# Designing a nanobody against a Bacteroidota 4'-phosphopantetheinyl transferase superfamily protein

The target is a 4'-phosphopantetheinyl transferase superfamily protein from Bacteroidota: MIVGVGTDIESISRFRKLWISKPSILSKLFYKSEVDYAINKEKPWETLAGIWCAKESVVKSLSSVHSLNVKEVEIGKPSPEKYQVNLSISELEEKEFLFWISISHSREYATAFCVAEVLMKCP

The starting nanobody, numbered sequentially along its chain, is: QVQLQESGGGLVQSGGSLRLSCAASRNLSIGGRMGWYRQAPGNQRELVASIYNLGWIRYVDSVKGRFTISRDIAENTVYLQMNSLNPEDTAVYYCKGTEYTLTEDYDYWGKGTQVTVSS

All structures and binding effects here are computed predictions, not laboratory measurements.

## The CDR loops and the target's helices

Trial 1 makes Tyr52Arg/Tyr100Glu/Asp105Asn in the binder. Tyr52 in CDR2 lies against the target's Trp19 and Ile39. In CDR3, Tyr100 touches target Trp19, Ile20 and Trp45, and Asp105 forms a salt bridge with target Arg16. Is complex formation predicted to be favoured or disfavoured?

Result: Strongly disfavoured, so the starting sequence remains the working design. No reliable pose emerges. Putting charges in place of aromatic rings on a hydrophobic surface is probably costly, as is neutralising a salt-bridge partner.

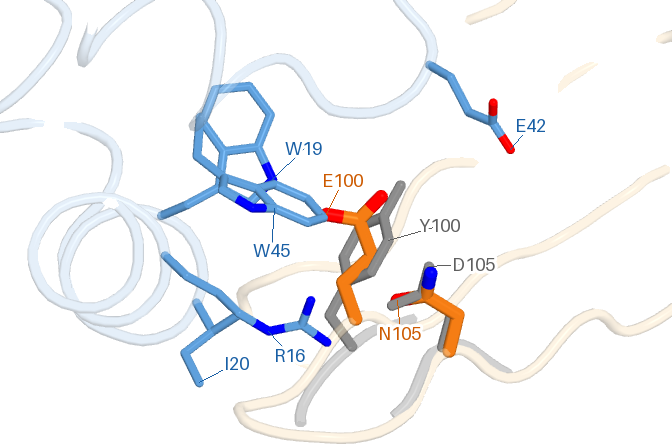
Tyr100Glu/Asp105Asn laid onto the earlier design's pose, with old side chains gray, new ones orange, and target Arg16, Trp19 and Trp45 blue. In every panel, a dashed line is a polar contact in that particular model; the text follows the consensus of the predictions, so the two can differ.

Trial 2 is Leu54Asn/Asp105Arg. Leu54 in CDR2 rests on the target's helical Pro23 and Ser24, while Asp105 pairs with target Arg16. Is this variant expected to bind less well than the working design?

Result: Yes, far less well. Its placement is uncertain, but an arginine at 105 could repel the target arginine that aspartate attracts.

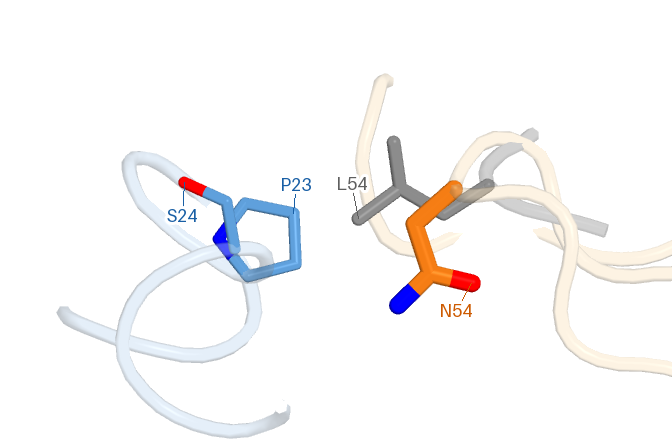
Leu54Asn beside target Pro23 and Ser24.

Trial 3, Leu54Tyr/Leu102Lys, changes the same contact with target Pro23 and Ser24. It also replaces CDR3's Leu102, which touches target Lys17 and Ile20 and makes a backbone hydrogen bond to target Arg16. Would this be a gain or a loss for predicted binding?

Result: A loss, with no dependable structure to explain it. The new lysine may sit poorly beside the target's positive Arg16 and Lys17, or the tyrosine may be too bulky.

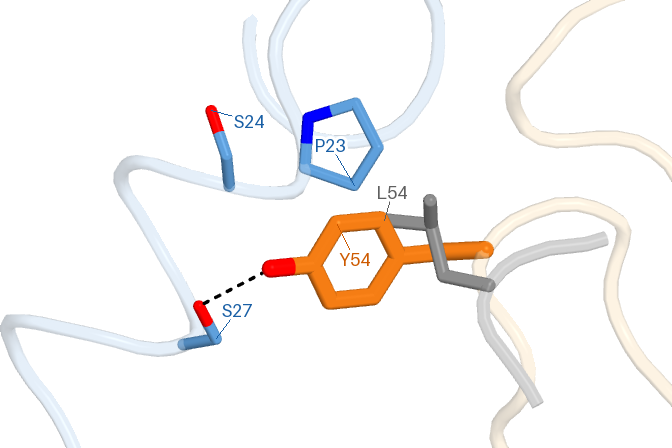
Leu54Tyr with target Pro23, Ser24 and Ser27.

Trial 4 brings Gly31Asp/Arg58Met/Leu102Arg. Gly31 in CDR1 makes a backbone hydrogen bond to target Trp19, Arg58 in CDR2 touches and hydrogen-bonds to target Asn40, and Leu102 covers target Lys17 and Ile20. Do these substitutions help or hurt modelled binding?

Result: They hurt badly, and the binder cannot be placed with confidence. A side chain at 31 might crowd the backbone bond, and position 102 again brings positive charge toward a positive stretch of helix.

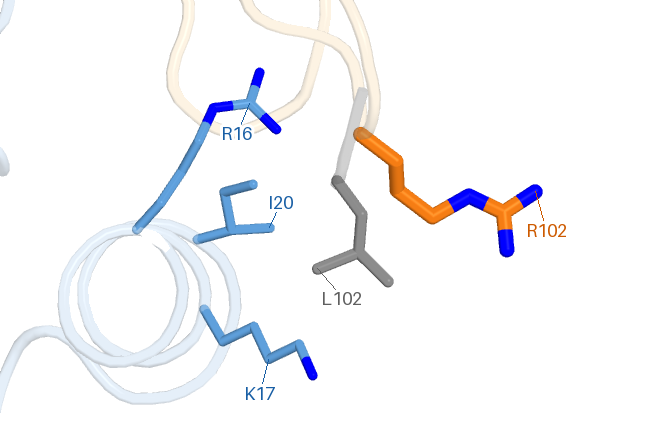
Leu102Arg near target Arg16, Lys17 and Ile20.

Trial 5 is Ile57Val/Leu102Tyr/Thr103Gly. Ile57 in CDR2 only grazes target Ile39, and Thr103 in CDR3 only brushes target Arg16, whereas Leu102 sits against target Lys17 and Ile20. Is the binder predicted to become stickier?

Result: No, less sticky. With no trustworthy pose, the reasons are tentative: tyrosine may fit the helix less neatly than leucine, and glycine may loosen CDR3.

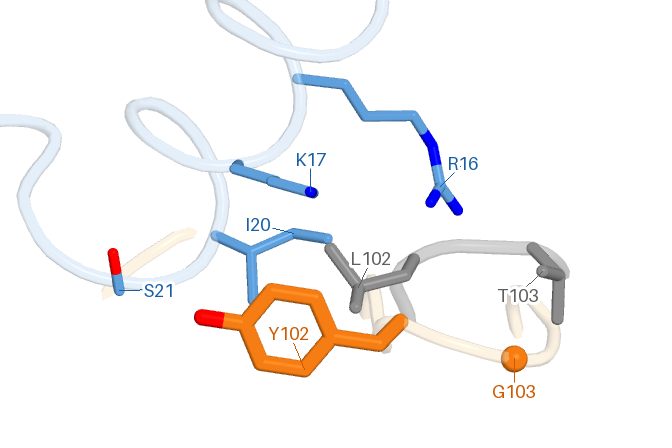
Leu102Tyr/Thr103Gly with target Arg16, Lys17, Ile20 and Ser21.

Trial 6 makes Leu54Ile/Lys96Arg. Leu54 touches target Pro23 and Ser24, while Lys96, at the base of CDR3, has no lasting contact with the target. Is this an upgrade in predicted binding?

Result: Yes, an upgrade, and it becomes the working design. Ile54 touches target Pro23, and Arg96 has no steady partner. Elsewhere, binder Asp105 gains a salt bridge to target Lys43, while binder Tyr100 loses its packing against target Trp19. A small shift of CDR3 may be responsible, but neither substitution can take the credit alone.

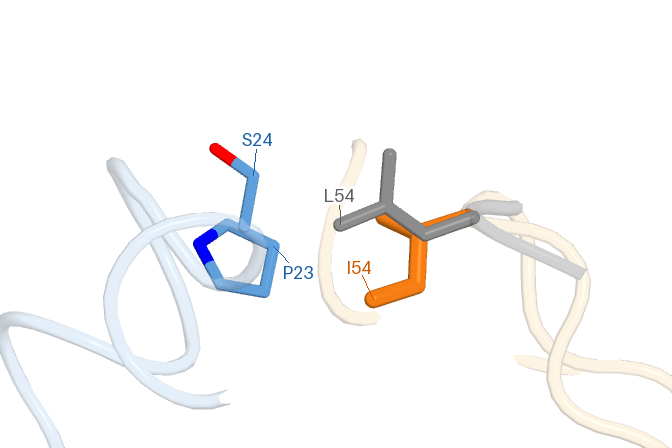
Leu54Ile beside target Pro23 and Ser24.

## CDR1, CDR3 and the helix carrying target Arg16

Trial 7 is Ile30Leu/Glu104Leu/Asp105Leu. Ile30 in CDR1 leans on target Ser21 and Pro23. Glu104 in CDR3 makes a backbone hydrogen bond to target Arg16, and Asp105 now pairs with both target Arg16 and Lys43. Is complex formation favoured or disfavoured in the model?

Result: Heavily disfavoured, with no well-defined complex. Replacing two acidic residues with leucines probably spoils the charge match with this basic patch.

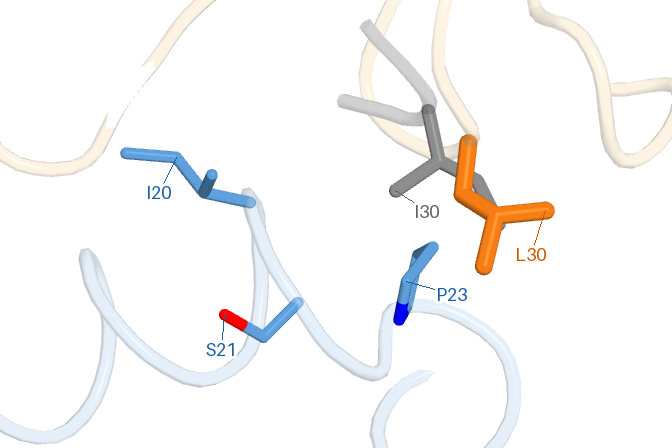
Ile30Leu near target Ile20, Ser21 and Pro23.

Trial 8 makes only Asp105Glu, keeping the charge that pairs with target Arg16 and Lys43 while lengthening the side chain by one methylene group. Is the variant predicted to bind less well than the working design?

Result: Yes, less well. Glu105 holds neither salt bridge and finds no other steady contact. Negative charge alone seems insufficient, and the shorter aspartate probably places its carboxylate where both partners can reach it.

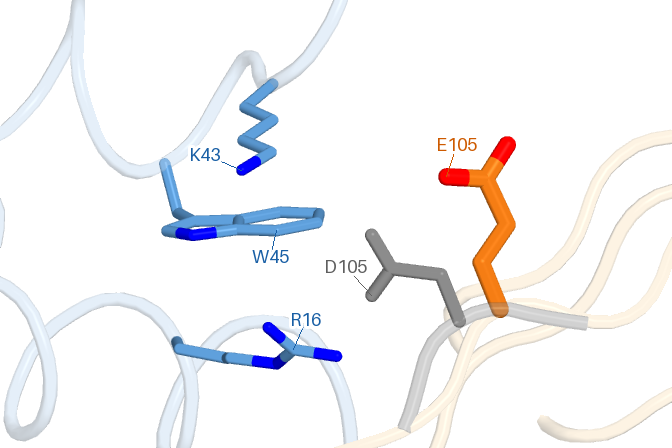
Asp105Glu with target Arg16, Lys43 and Trp45.

Trial 9 tries Gly31Ile/Tyr100Glu. Gly31 supplies the backbone bond to target Trp19, and Tyr100 rests against target Trp45. Would computed binding show a gain or a loss?

Result: A large loss, and the pose is unresolved. A branched side chain may not fit where glycine approaches the helix, and glutamate is probably a poor substitute for a ring lying against tryptophan.

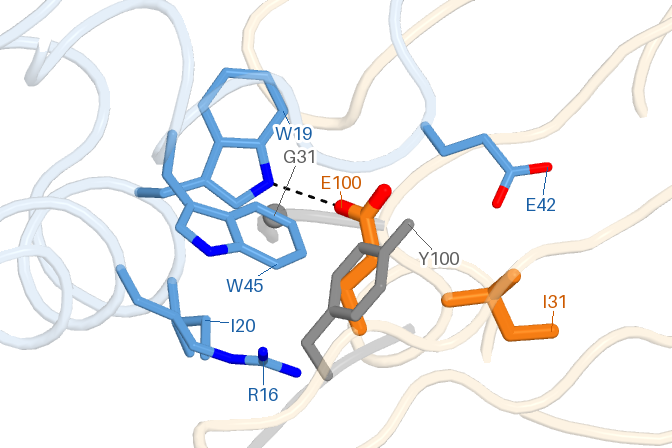
Gly31Ile/Tyr100Glu near target Trp19, Ile20, Glu42 and Trp45.

## Around target Ile39 and the adjoining loop

Trial 10 is Arg58Val alone. In the working design, Arg58 lies against target Ile39 and Asn40 at the end of a helix and hydrogen-bonds to the latter. Does the substitution help or hurt predicted binding?

Result: It helps, and Val58 joins the working design. Valine keeps the contact with target Ile39 and gives up the hydrogen bond. The contacts alone do not explain the gain. Perhaps a compact hydrophobic residue covers the isoleucine without the cost of immobilising and partly desolvating a long, charged chain.

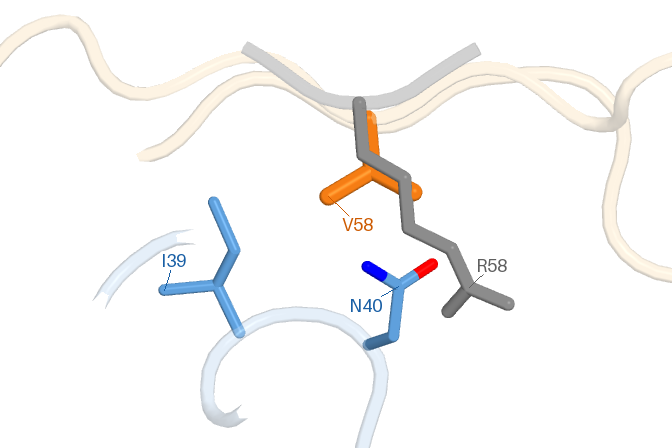
Arg58Val beside target Ile39 and Asn40.

Trial 11 makes Gly31Asp/Arg33Lys in CDR1. Gly31 bonds through its backbone to target Trp19. Arg33 now hydrogen-bonds to the backbone of target loop residues Lys41 and Glu42 and forms a salt bridge with that glutamate. Is this binder expected to be stickier?

Result: No, much less sticky, and no convincing pose appears. Lysine keeps the charge but probably cannot reproduce the hydrogen bonds of arginine's broad guanidinium group. Losing the glycine could matter just as much.

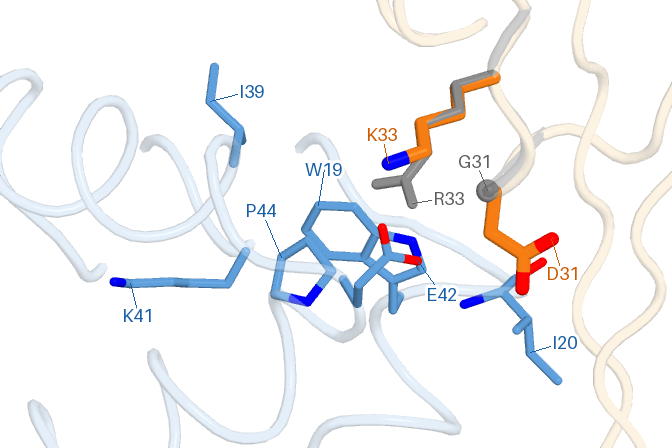
Gly31Asp/Arg33Lys laid onto the earlier design's pose, with target Trp19, Lys41 and Glu42.

Trial 12 is Ile54Leu/Arg96Lys/Tyr106Ile. Ile54 touches target Pro23, Arg96 by now forms a salt bridge with target Glu42, and Tyr106 in CDR3 has no persistent target contact. Is this an upgrade over the working design for modelled binding?

Result: No, a steep downgrade. Leu54 touches target Pro23 and Ser24, but neither Lys96 nor Ile106 engages the target steadily. Binder Arg33 loses its salt bridge and hydrogen bond to target Glu42, and binder Asp105 loses target Lys43, although binder Tyr100 regains target Trp19. The likely cause is a weakened polar network around the target loop.

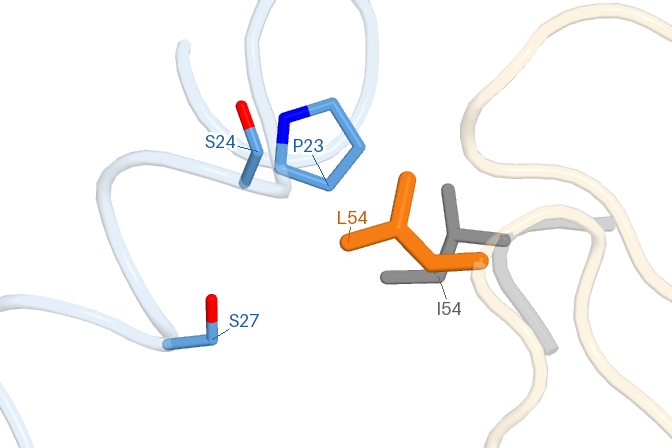
Ile54Leu with target Pro23, Ser24 and Ser27.

Trial 13 takes Ile54Leu by itself, changing only the residue that rests on target Pro23. Is complex formation predicted to be favoured or disfavoured?

Result: Neither; it is about the same, and the working design keeps Ile54. Leu54 reaches target Pro23 and Ser24, binder Val58 picks up target Asn40, and binder Ile30 loses target Ser21. This points to Arg96Lys, Tyr106Ile or a combined effect as the problem in trial 12, and hints that Lys96Arg matters in trial 6.

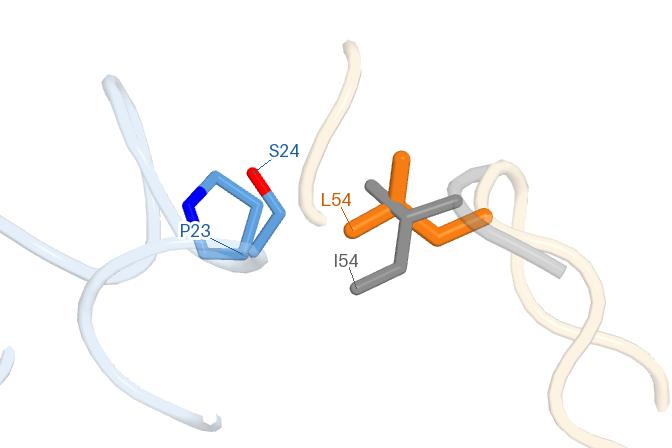
Ile54Leu beside target Pro23 and Ser24.

## Binder position 52, between target Trp19 and Pro44

Trial 14 makes Gly31Val/Tyr52Phe. Gly31 has its backbone bond to target Trp19. Tyr52 now nestles against target Trp19, Ile39 and Pro44 and hydrogen-bonds to the backbone of that isoleucine. Is the variant computed to bind less well?

Result: Yes, far less well, with no reliable placement. Phenylalanine keeps the ring but lacks the hydrogen-bonding hydroxyl, and valine may crowd position 31. Either could account for the drop.

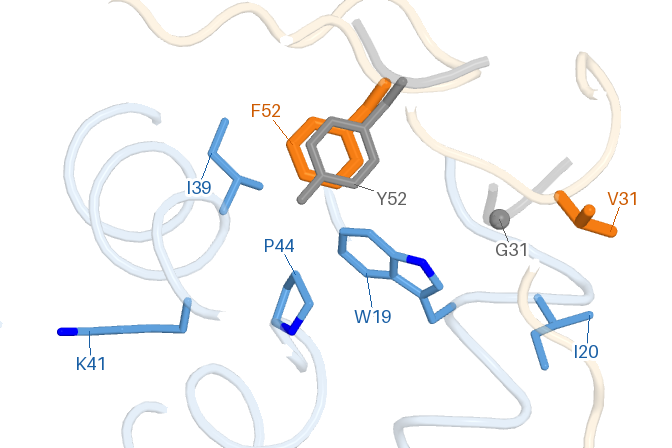
Gly31Val/Tyr52Phe near target Trp19, Ile20, Ile39 and Pro44.

Trial 15 is Tyr52Asn/Thr101Ser/Asp105Lys. Besides the ring against target Trp19, Ile39 and Pro44, it changes CDR3's Thr101, whose backbone bonds to target Arg16, and the aspartate bridging target Arg16 and Lys43. Would we predict a gain or a loss for binding?

Result: A large loss. The new contacts cannot be assigned, but asparagine probably leaves the ring's space underfilled, and lysine would face two positive target residues.

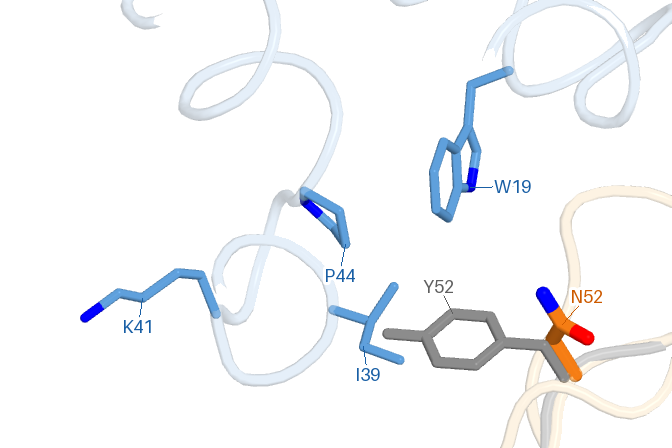
Tyr52Asn laid onto the earlier design's pose, with target Trp19, Ile39 and Pro44.

Trial 16 tries Gly31Asn/Tyr52Lys/Thr101Val. Gly31 and Thr101 make backbone bonds to target Trp19 and Arg16 respectively, and Tyr52 sits among target Trp19, Ile39 and Pro44. Are these substitutions expected to help or hurt binding?

Result: They hurt greatly, leaving no clear binding geometry. Lysine would bring a charge into a largely hydrophobic site, and the glycine is gone again. The share due to Thr101Val cannot be separated.

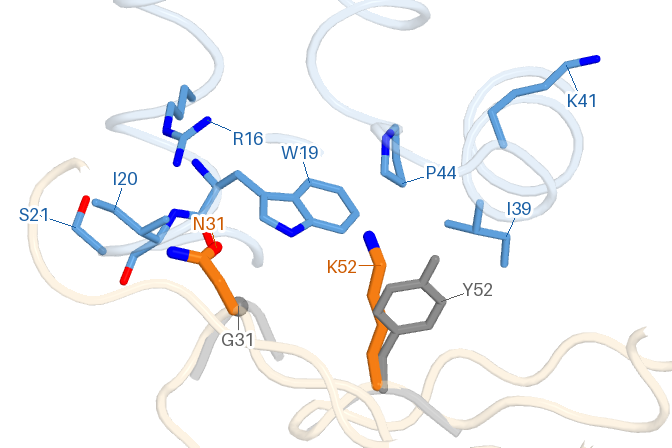
Gly31Asn/Tyr52Lys near target Trp19, Ile20, Ile39 and Pro44.

Trial 17 makes Leu28Ile/Met34Ile/Tyr52Trp. Leu28 and Met34 in CDR1 have no steady target contacts, while Tyr52 touches target Trp19, Ile39 and Pro44 and bonds to the isoleucine's backbone. Does this make the binder stickier in the model?

Result: Yes, stickier, and all three substitutions enter the working design. Trp52 keeps the same partners and the hydrogen bond, presumably through its indole NH. Ile28 and Ile34 make no lasting target contact, binder Val58 gains target Asn40, and binder Ile30 loses target Ser21. The larger ring may fill the site better, though the isoleucines could contribute by shaping CDR1.

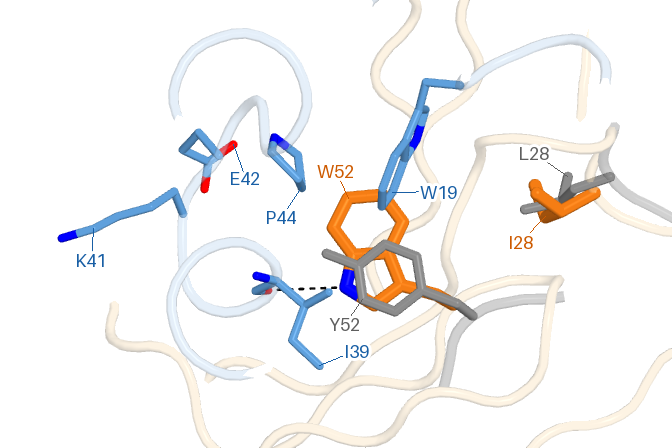
Leu28Ile/Tyr52Trp with target Trp19, Ile39, Glu42 and Pro44.

## The whole interface

The best design overall carries Leu28Ile/Met34Ile/Tyr52Trp/Leu54Ile/Arg58Val/Lys96Arg. It is predicted to bind far better than the starting nanobody, with a confidently modelled interface.

Its sequence is: QVQLQESGGGLVQSGGSLRLSCAASRNISIGGRIGWYRQAPGNQRELVASIWNIGWIVYVDSVKGRFTISRDIAENTVYLQMNSLNPEDTAVYYCRGTEYTLTEDYDYWGKGTQVTVSS

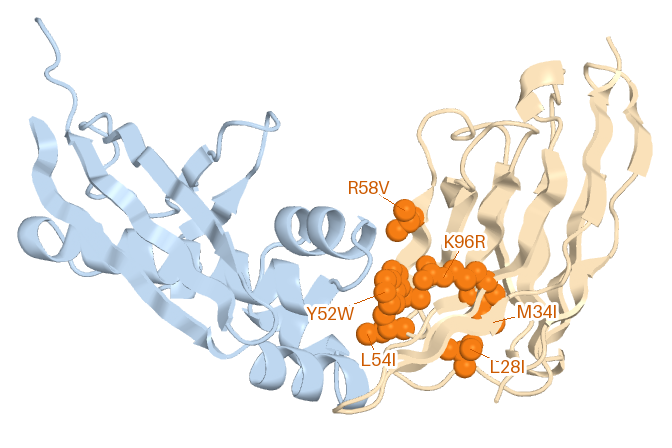
The final complex, with the target pale blue, the binder pale orange and side chains that differ from the start as orange spheres.

What does this target want from a binder? Against its helices, the predictions favour a hydrophobic CDR2. Binder position 52 suits an aromatic residue that can also donate a hydrogen bond, while the unchanged Trp56 covers target Trp19, Ser27, Val35 and Ile39. Isoleucine and leucine serve about equally at binder position 54, and valine is preferred to arginine at 58.

Around the target's charged residues, the predictions favour precisely placed opposite charges: binder Arg33 and Arg96 for target Glu42, and aspartate rather than glutamate at binder position 105 for target Arg16 and Lys43. They also favour keeping binder Gly31 by target Trp19, binder Tyr100 against target Trp45, and binder Leu102 against target Lys17 and Ile20, with the CDR3 backbone bonded to target Arg16.

The changes to avoid, on these predictions, are side chains at binder position 31, small or charged residues at 52, glutamate at 100, and positive charge at 102 or 105. Each appears only alongside other substitutions, so these warnings are less certain than the preferences isolated at 58 and 105.